Student: At the heart of this site, one target arginine sits among greasy side chains and hydrogen bonds to both a backbone and a side chain of a 64-residue minibinder. The target is a cyclic nucleotide-binding domain-containing protein from Bacteroidota.

Target sequence: MIEPLLNHVSRFCTLAPEKLSLLASYFESRTYKKKTVLLREGERCDEKFFIVRGCIHLYYLRKDGSEQTIDFAIENWWTSDFMAFQHTSPAQFSIRAIEPTEVLCITAEHQQQLLDAVPELNLYFHLMFQKSYAAAQMRLRMLYELSKEELYLDFRDHYPAFLQRVPQYLLASFLGFTPEYLSEIRKRFIS

Starting binder: MKRYDFTPFGASTKKEMISMLKWFYGYNDEEVKRLEKKSYDELLDFFNKKIFEVVMLNAFSFKL

Modelled complex:
């Protein structure tokens, strides 16, 4: 339960065993069924989530009521509405499980207590945000540089299991296709 | 349809690819040694898959 987080922290940060064992007391494990909302747009957010297993998407509602997916996240990723987390303020995004998902939750208050007790974790979180920002910069470049068809082919070629894992309409939302156009593209590029 | 051939982050040598993989995934010395044993083409294929995973899927799957 806590072991996936301990393993992840240990890859980037060296902690004494007694400090590493403290982490479990700051986190709550939660399980969500497929389609369950973890964070709802408009609700106050004071938590962030480490994904132990499963998959979520981060999205907001357009004015016409349709969902715009901003991100997916799967194992060993931290997710939240981070502005809302920082300010304990109404979320501007929703998070929903797209399959059965287990997370470790920590509140902003408990995170501060953890960092006071284990200041070495400041390095870990710094590295996580640095890597997340580097990934986000490259993702934005790919979304500007590649055609939507090329992006689909990159998913197919580099992570074909994900095409089976995620509902088509969510992938379409993320890539900027209509679901109908994505269906046509998939048929065109059957390999 | 032609694919856009794109080398994320500009990595071109085995050393650069392993350095970036270690940075993103926190691979230890034994895991790095296993990466070093891959041929250039094997490592390039692995690198592209792992970088796509972190960039497009927000994930850290540690399997080598």
């Amino acid at each position: 339960m806590i072991e996936p987080l301990l393993n992840h922290v240990s890859r980037f940060c060296t902690l004494a065993p007694e400090k590493l064992s403290l982490l479990a007391s700051y986190f709550e494990s939660r399980t969500y069924k497929k389609k369950t909302v973890l964070l709802r747009e408009g609700e106050r957010c004071d938590e962030k989530f480490f994904i132990v297993r499963g998959c979520i998407h981060l999205y907001y509602l357009r004015k016409d009521g349709s969902e715009q997916t901003i991100d997916f996240a799967i194992e060993n990723w931290w997710t939240s509405d981070f502005m809302a987390f920082q300010h304990t303020s109404p979320a501007q995004f929703s998070i929903r499980a797209i399959e059965p998902t287990e997370v470790l939750c920590i509140t902003a208050e408990h995170q501060q207590q953890l960092l006071d007790a284990v200041p070495e974790l400041n390095l870990y979180f710094h590295l996580m945000f640095q890597k997340s920002y580097a990934a986000a910069q490259m993702r934005l470049r790919m979304l500007y540089e590649l055609s939507k068809e090329e992006l689909y082919l990159d998913f197919r070629d580099h992570y074909p299991a994900f095409l089976q894992r995620v509902p088509q309409y969510l992938l379409a939302s993320f890539l900027g296709f209509t679901p109908e156009y994505l269906s046509e593209i998939r048929k065109r590029f059957i390999s | 349809m032609k694919r856009y051939d794109f080398t994320p982050f500009g990595a071109s040598t085995k050393k650069e690819m392993i350095s970036m993989l270690k940075w993103f995934y926190g691979y230890n010395d034994e895991e790095v040694k296993r990466l070093e044993k891959k041929s250039y083409d094997e490592l390039l294929d692995f690198f592209n898959k792992k970088i796509f995973e972190v960039v497009m899927l927000n994930a850290f799957s540690f399997k080598l």

How do the two meet?

Tutor: That arginine is Arg139. The binder's third helix lies beside it, and its tail runs past target residues Ile74 to Trp77. All structures here are computed, and each change in binding reflects how a prediction model rates the interface, with nothing measured. Mutations are always in the binder, and each mutant is compared with the parent, the best design so far.

Student: What does Phe6Met+Phe9Glu+Leu57Trp do?

Tutor: It comes out behind in the prediction, with no reliable pose. In the parent, both loop phenylalanines cover the target's Met138, while Leu57 in the third helix meets its Phe155, Tyr159 and Phe162. Charge on the first patch or bulk on the second could be responsible.

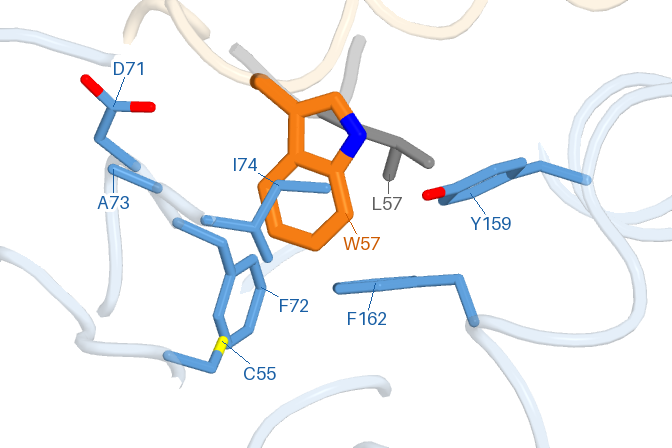
Leu57Trp near target Ile74, Tyr159 and Phe162, with the old side chain gray, the new one orange and target residues blue. Each close-up shows one of several predicted models, with close polar atoms joined by dashes; a bond that most other predictions lack is treated as absent in the text.

Student: And Tyr4Leu+Phe9Val+Tyr25Glu?

Tutor: The predicted effect is negative. Leu4 keeps the target's Leu146 and adds Met142 and Asp154, and Glu25 gains a backbone hydrogen bond to its Arg11. But Val9 loses hold of target Ala134 and Met138, and the binder's Arg3 loses a salt bridge, which may outweigh those additions.

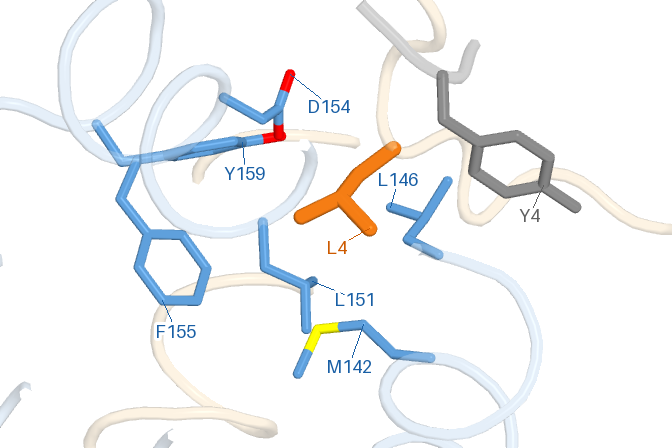
Tyr4Leu near target Met142, Leu146 and Asp154, with the old binder laid onto the new pose.

Student: How about Met56Asp+Leu57Ala, in the third helix?

Tutor: A large predicted loss, and the placement becomes uncertain. The parent's Met56 nestles among target Arg139, Met142, Phe155 and Phe174. Aspartate would put charge into mostly oily surroundings, while alanine shortens its neighbor's reach.

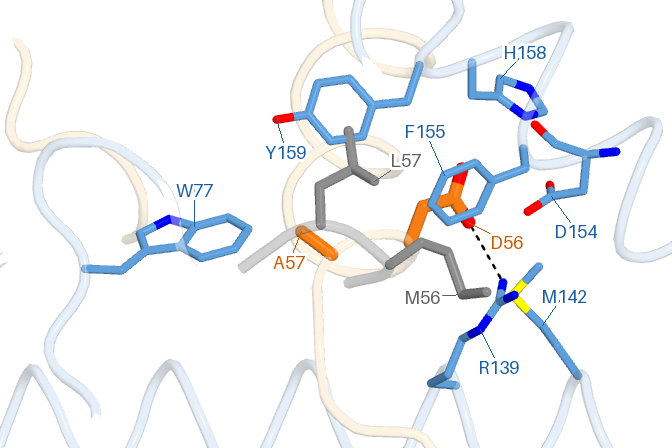
Met56Asp+Leu57Ala with target Arg139, Met142, Phe155 and Tyr159.

Student: What about Met56Ile+Ala59Leu?

Tutor: This falls far behind in the prediction, without a dependable pose. Isoleucine is hydrophobic, but its branched shape may fit where flexible methionine sits less well. Leucine also enlarges Ala59, which rests against the target's Ile74, so the cause is unresolved.

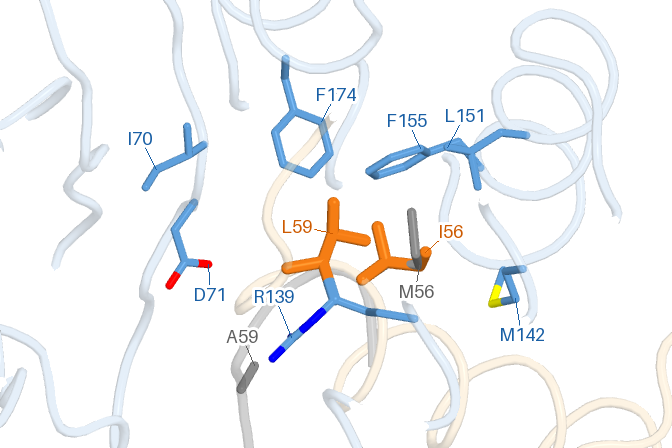
Met56Ile+Ala59Leu with target Arg139, Met142, Phe155 and Phe174.

Student: How does Ala59Phe+Ser61Asn+Leu64Val fare, in the tail?

Tutor: It is a predicted loss, and the model cannot settle on an arrangement. Ser61 and Leu64 have no stable partners in the parent, so suspicion falls on the ring replacing Ala59 beside target Ile74, though nothing isolates it.

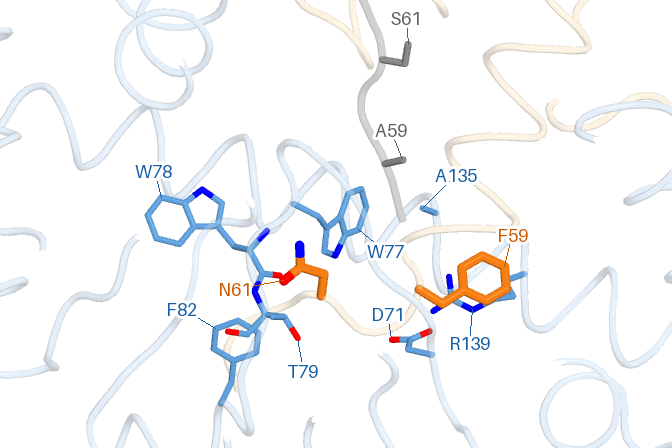
Ala59Phe+Ser61Asn with target Asp71, Trp77 and Arg139, the mutant laid onto the parent's pose.

Student: And Arg3Gln+Phe60Gln+Phe62Gln?

Tutor: The prediction is about level, so the parent stays. Gln3 gives up salt bridges to target Asp154 and Asp157. Gln60 keeps the backbone bonds to target Glu75 and Asn76, and trades ring contact with His8 for a hydrogen bond. Gln62 similarly bonds to target Arg11. This polar edge seems to accept hydrogen bonding in place of aromatic packing.

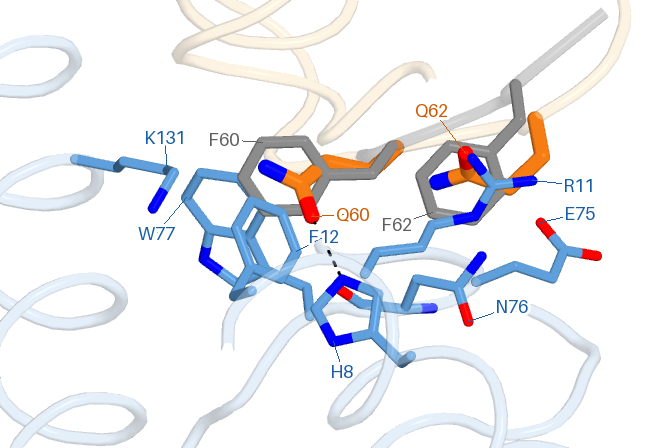
Phe60Gln+Phe62Gln with target His8, Arg11, Glu75, Asn76 and Trp77.

Student: What happens with Tyr4Ala+Pro8Phe+Leu57Trp?

Tutor: The mutant comes out behind in the prediction, with its position in doubt. Alanine removes the ring lying against target Leu146, and phenylalanine replaces a rigid loop proline that only grazes Met138. Trp57 may crowd the target's aromatic patch, but again it has company.

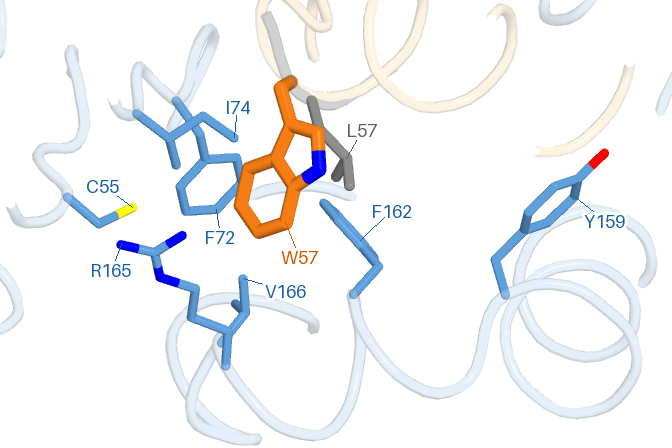
Leu57Trp near target Phe72, Ile74, Tyr159 and Phe162.

Student: And Arg3Lys+Glu16Gln+Asn58Arg?

Tutor: A predicted loss. Asn58, just past the third helix, hydrogen bonds to target Asp71, Arg139 and the backbones of Phe72 and Ile74. Arginine swaps that network for a salt bridge to Asp71 and brings positive charge close to Arg139, probably a poor trade. Lys3 also drops both salt bridges of Arg3, while position 16 stays out of contact.

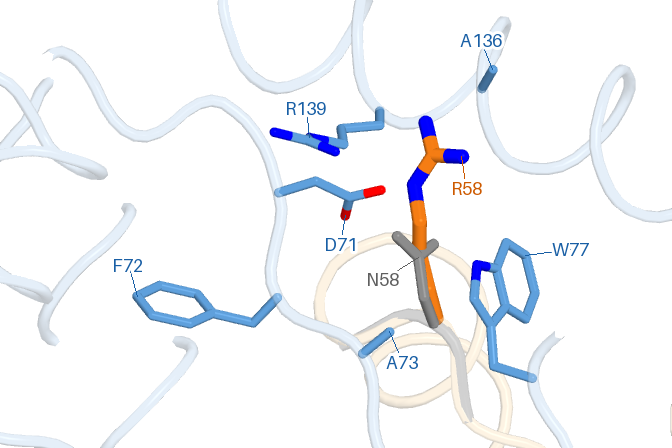
Asn58Arg with target Asp71, Phe72, Trp77 and Arg139.

Student: What of Glu31Arg+Val54Ile+Phe60Arg?

Tutor: The predicted effect is strongly negative, and no trustworthy pose emerges. Glu31 in the second helix pairs with target Arg11, so reversing its charge invites repulsion. Arg60 adds positive charge in the same region, and Ile54 enlarges a residue touching target Trp77.

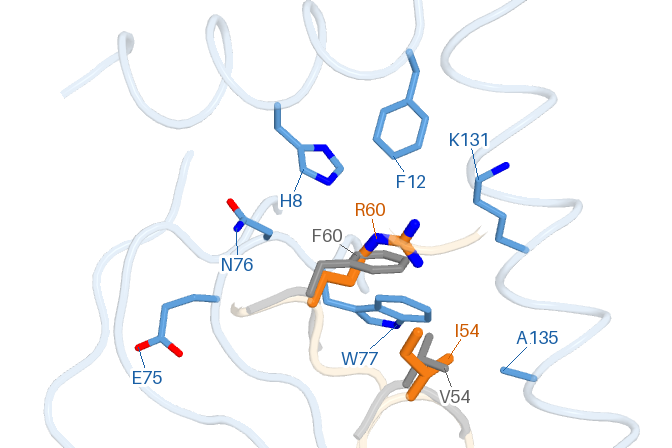
Phe60Arg+Val54Ile with target His8, Glu75, Asn76 and Trp77.

Student: And Gly26Ile+Glu31Gln+Leu57Trp?

Tutor: It lands far behind in the prediction, with no clear docking. The backbone of loop residue Gly26 and the side chain of Glu31 both hold target Arg11. Isoleucine may distort that turn, glutamine cannot form the salt bridge, and the bulky Trp57 is present too.

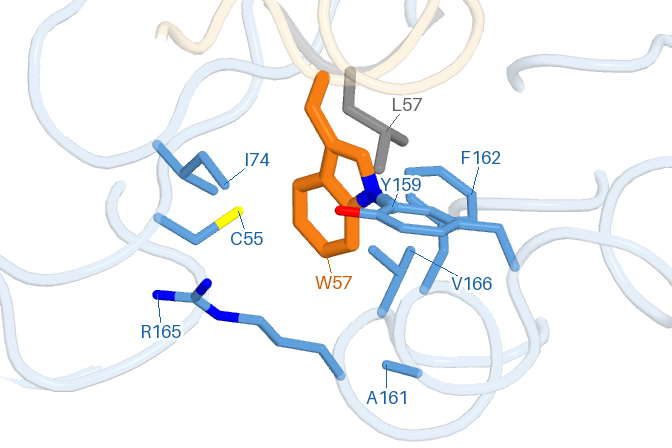
Leu57Trp near target Ile74, Tyr159, Phe162 and Arg165.

Student: How about Phe24Tyr+Tyr25Leu+Tyr27Trp, around the end of the first helix?

Tutor: That gives a predicted loss and an uncertain pose. Phe24 lies against target Lys131, while both tyrosines only brush Arg11. Such light contacts leave the result largely unexplained.

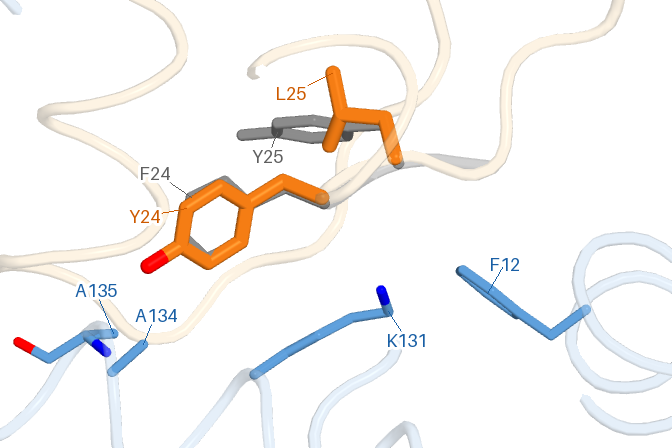
Phe24Tyr+Tyr25Leu with target Phe12, Lys131, Ala134 and Ala135.

Student: And Phe6Leu+Val55Trp?

Tutor: The predicted effect is negative, with no convincing placement. Val55 fits against target Ala135, Met138 and Arg139, its backbone bonding to the arginine, and tryptophan may be too big there. Leucine also removes the Phe6 ring that spans target Met138, Arg141 and Met142.

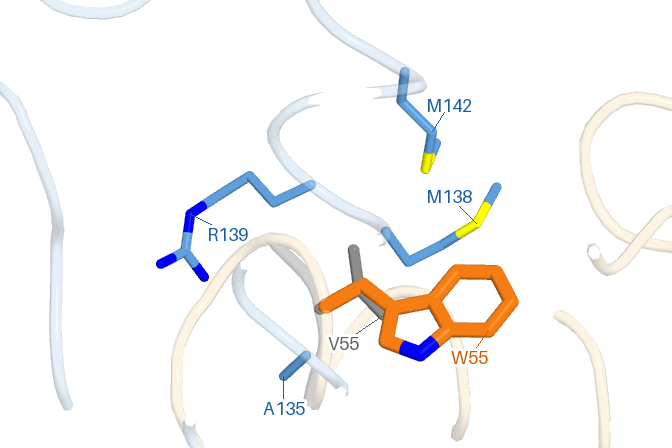
Val55Trp with target Ala135, Met138, Arg139 and Met142.

Student: What does Glu53Gln+Ala59His+Phe62Tyr do?

Tutor: It comes out ahead in the prediction and becomes the parent. Glu53 only skims target Tyr159, whereas Gln53 leans on it and hydrogen bonds to the backbone of His158. His59 keeps target Ile74 and adds a hydrogen bond to Tyr159, which leucine and phenylalanine side chains cannot offer. Tyr62 retains only target Arg11 in this pose. The new bonds plausibly help, though credit is shared.

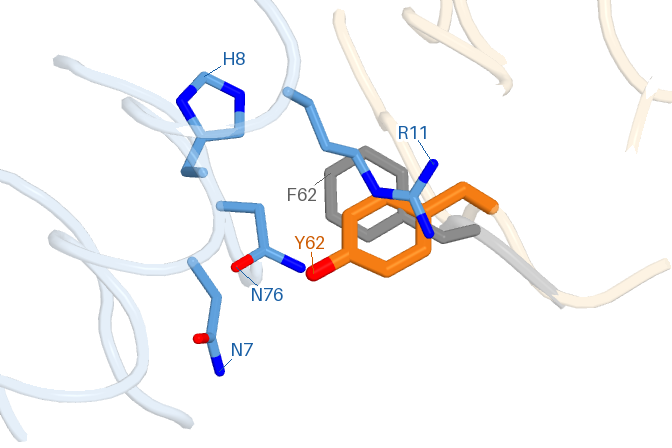
Phe62Tyr with target His8, Arg11 and Asn76.

Student: And Pro8Lys+Lys49Arg?

Tutor: A large predicted gain, so both carry forward. Lys8 forms a salt bridge with target Glu145 that proline cannot make, despite sitting near the positive Arg141. Arg49 touches target His158 as lysine does, and the binder's Met1 and Arg3 pick up contacts. The salt bridge is a likely contributor, but is not tested alone.

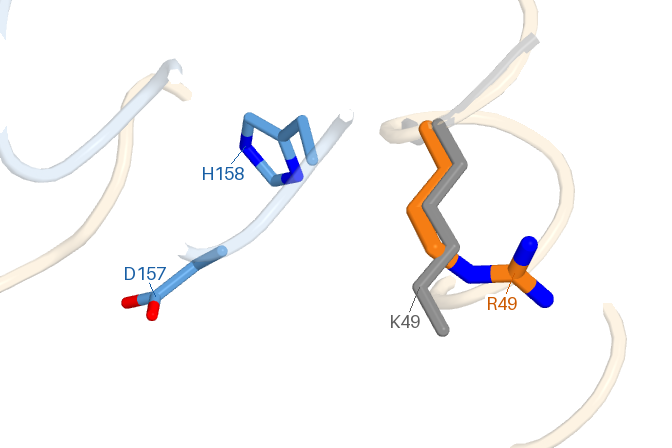
Lys49Arg with target Asp157 and His158.

Student: What about Phe9Trp+Glu31Ile+Phe52His?

Tutor: The prediction puts it far behind. Trp9 keeps target Met138 and Arg141, but Ile31 abandons the salt bridge to Arg11. In the third helix, His52 loses target Met142 and Tyr159, both of which Phe52 reaches, suggesting that a smaller, more polar ring suits this hydrophobic patch poorly.

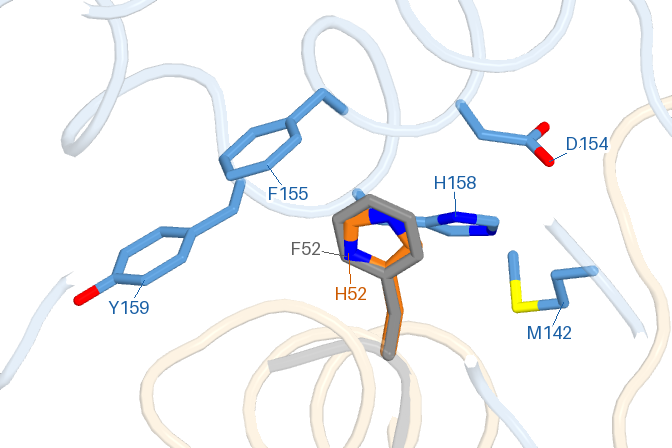
Phe52His with target Met142, Phe155, His158 and Tyr159.

Student: And Phe24Arg+Tyr27Gly+Tyr62Met?

Tutor: Here the predicted loss is large. Phe24 sits firmly against target Lys131 and Met138, while Arg24 makes only glancing contacts and brings its charge toward the lysine. Gly27 still just brushes target Arg11, but losing the ring may loosen the binder's fold. Met62 makes several contacts, though it loses the hydrogen bond Tyr62 now has with target His8.

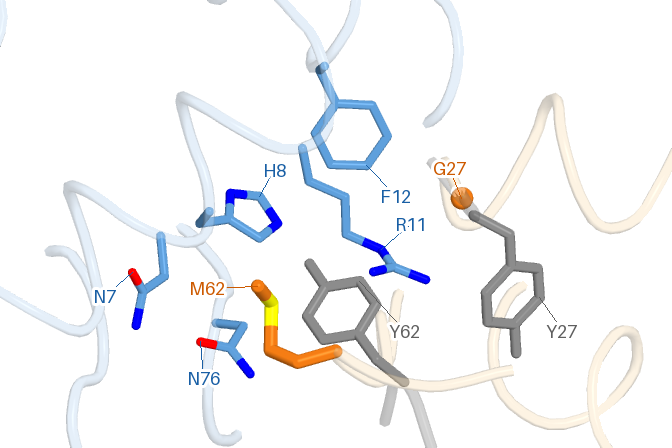
Tyr62Met+Tyr27Gly with target Asn7, His8, Arg11 and Asn76.

Student: How does Phe9Tyr+Val54Leu+Leu57Thr fare?

Tutor: The predicted effect is positive, making this the parent. Tyr9 keeps target Met138, and Leu54 reaches Trp77, which Val54 no longer holds. Thr57 gives up target Phe72 and Phe174 but retains Phe155, Tyr159 and Phe162, while the binder's Asn58 regains bonds to Asp71 and the Phe72 backbone. The trio may seat this stretch better.

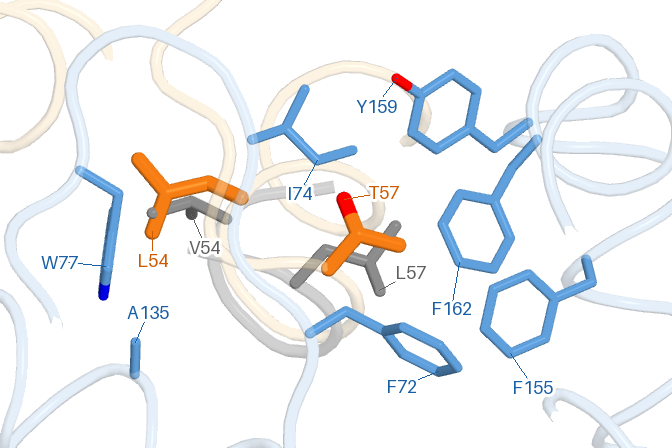
Leu57Thr+Val54Leu with target Trp77, Phe155, Tyr159 and Phe162.

Student: And Trp23Leu+Phe52Asn+Asn58Leu?

Tutor: It comes out far behind in the prediction, lacking a credible pose. Three well-connected residues change together: Trp23 covers target Gln130, Lys131 and Ala134, Phe52 fills the patch around Phe155, and Asn58 makes side-chain hydrogen bonds that leucine cannot.

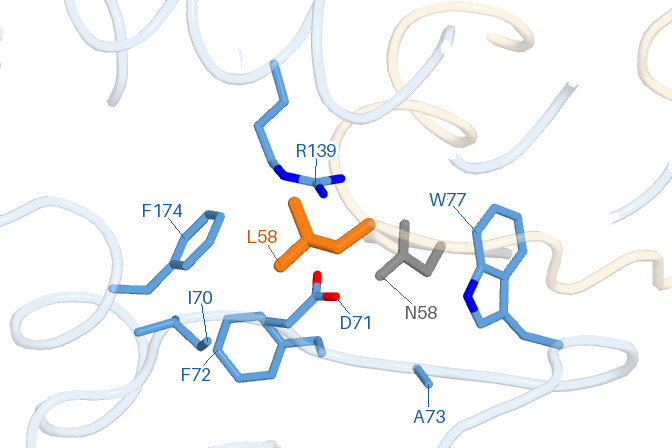
Asn58Leu with target Asp71, Phe72, Trp77 and Arg139, the mutant laid onto the parent's pose.

Student: Which design is best overall?

Tutor: The one carrying Pro8Lys+Phe9Tyr+Lys49Arg+Glu53Gln+Val54Leu+Leu57Thr+Ala59His+Phe62Tyr. It is far ahead of the start in the prediction, with a confidently modelled interface.

Final binder: MKRYDFTKYGASTKKEMISMLKWFYGYNDEEVKRLEKKSYDELLDFFNRKIFQLVMTNHFSYKL

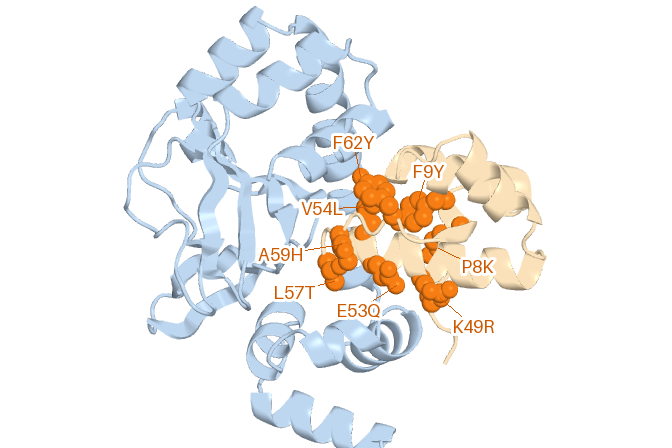
The final complex, with the target pale blue, the binder pale orange and side chains that differ from the start as orange spheres.

Student: So what does this target want?

Tutor: The predictions favor a hydrophobic center, with binder Phe52, Val55 and Met56 against the target surface from Met138 to Phe155, Leu54 against Trp77, and a modest side chain such as threonine at 57. Binder Asn58 supplies hydrogen bonds around target Asp71 and Arg139, and aromatics at binder positions 6, 9, 23 and 24 cover the helix from Gln130 to Met142.

At the rim they favor polar partners: binder Gln53 and His59 for target His158 and Tyr159, Lys8 for Glu145, and Gly26 and Glu31 for Arg11. Binder positions 60 and 62 appear more forgiving.

They disfavor mutants with tryptophan at binder position 55 or 57, replacements for Met56 or Asn58, a polar residue at 52, arginine at 24, or no acid at 31. Since mutations always arrive in groups, each single-position preference remains an inference.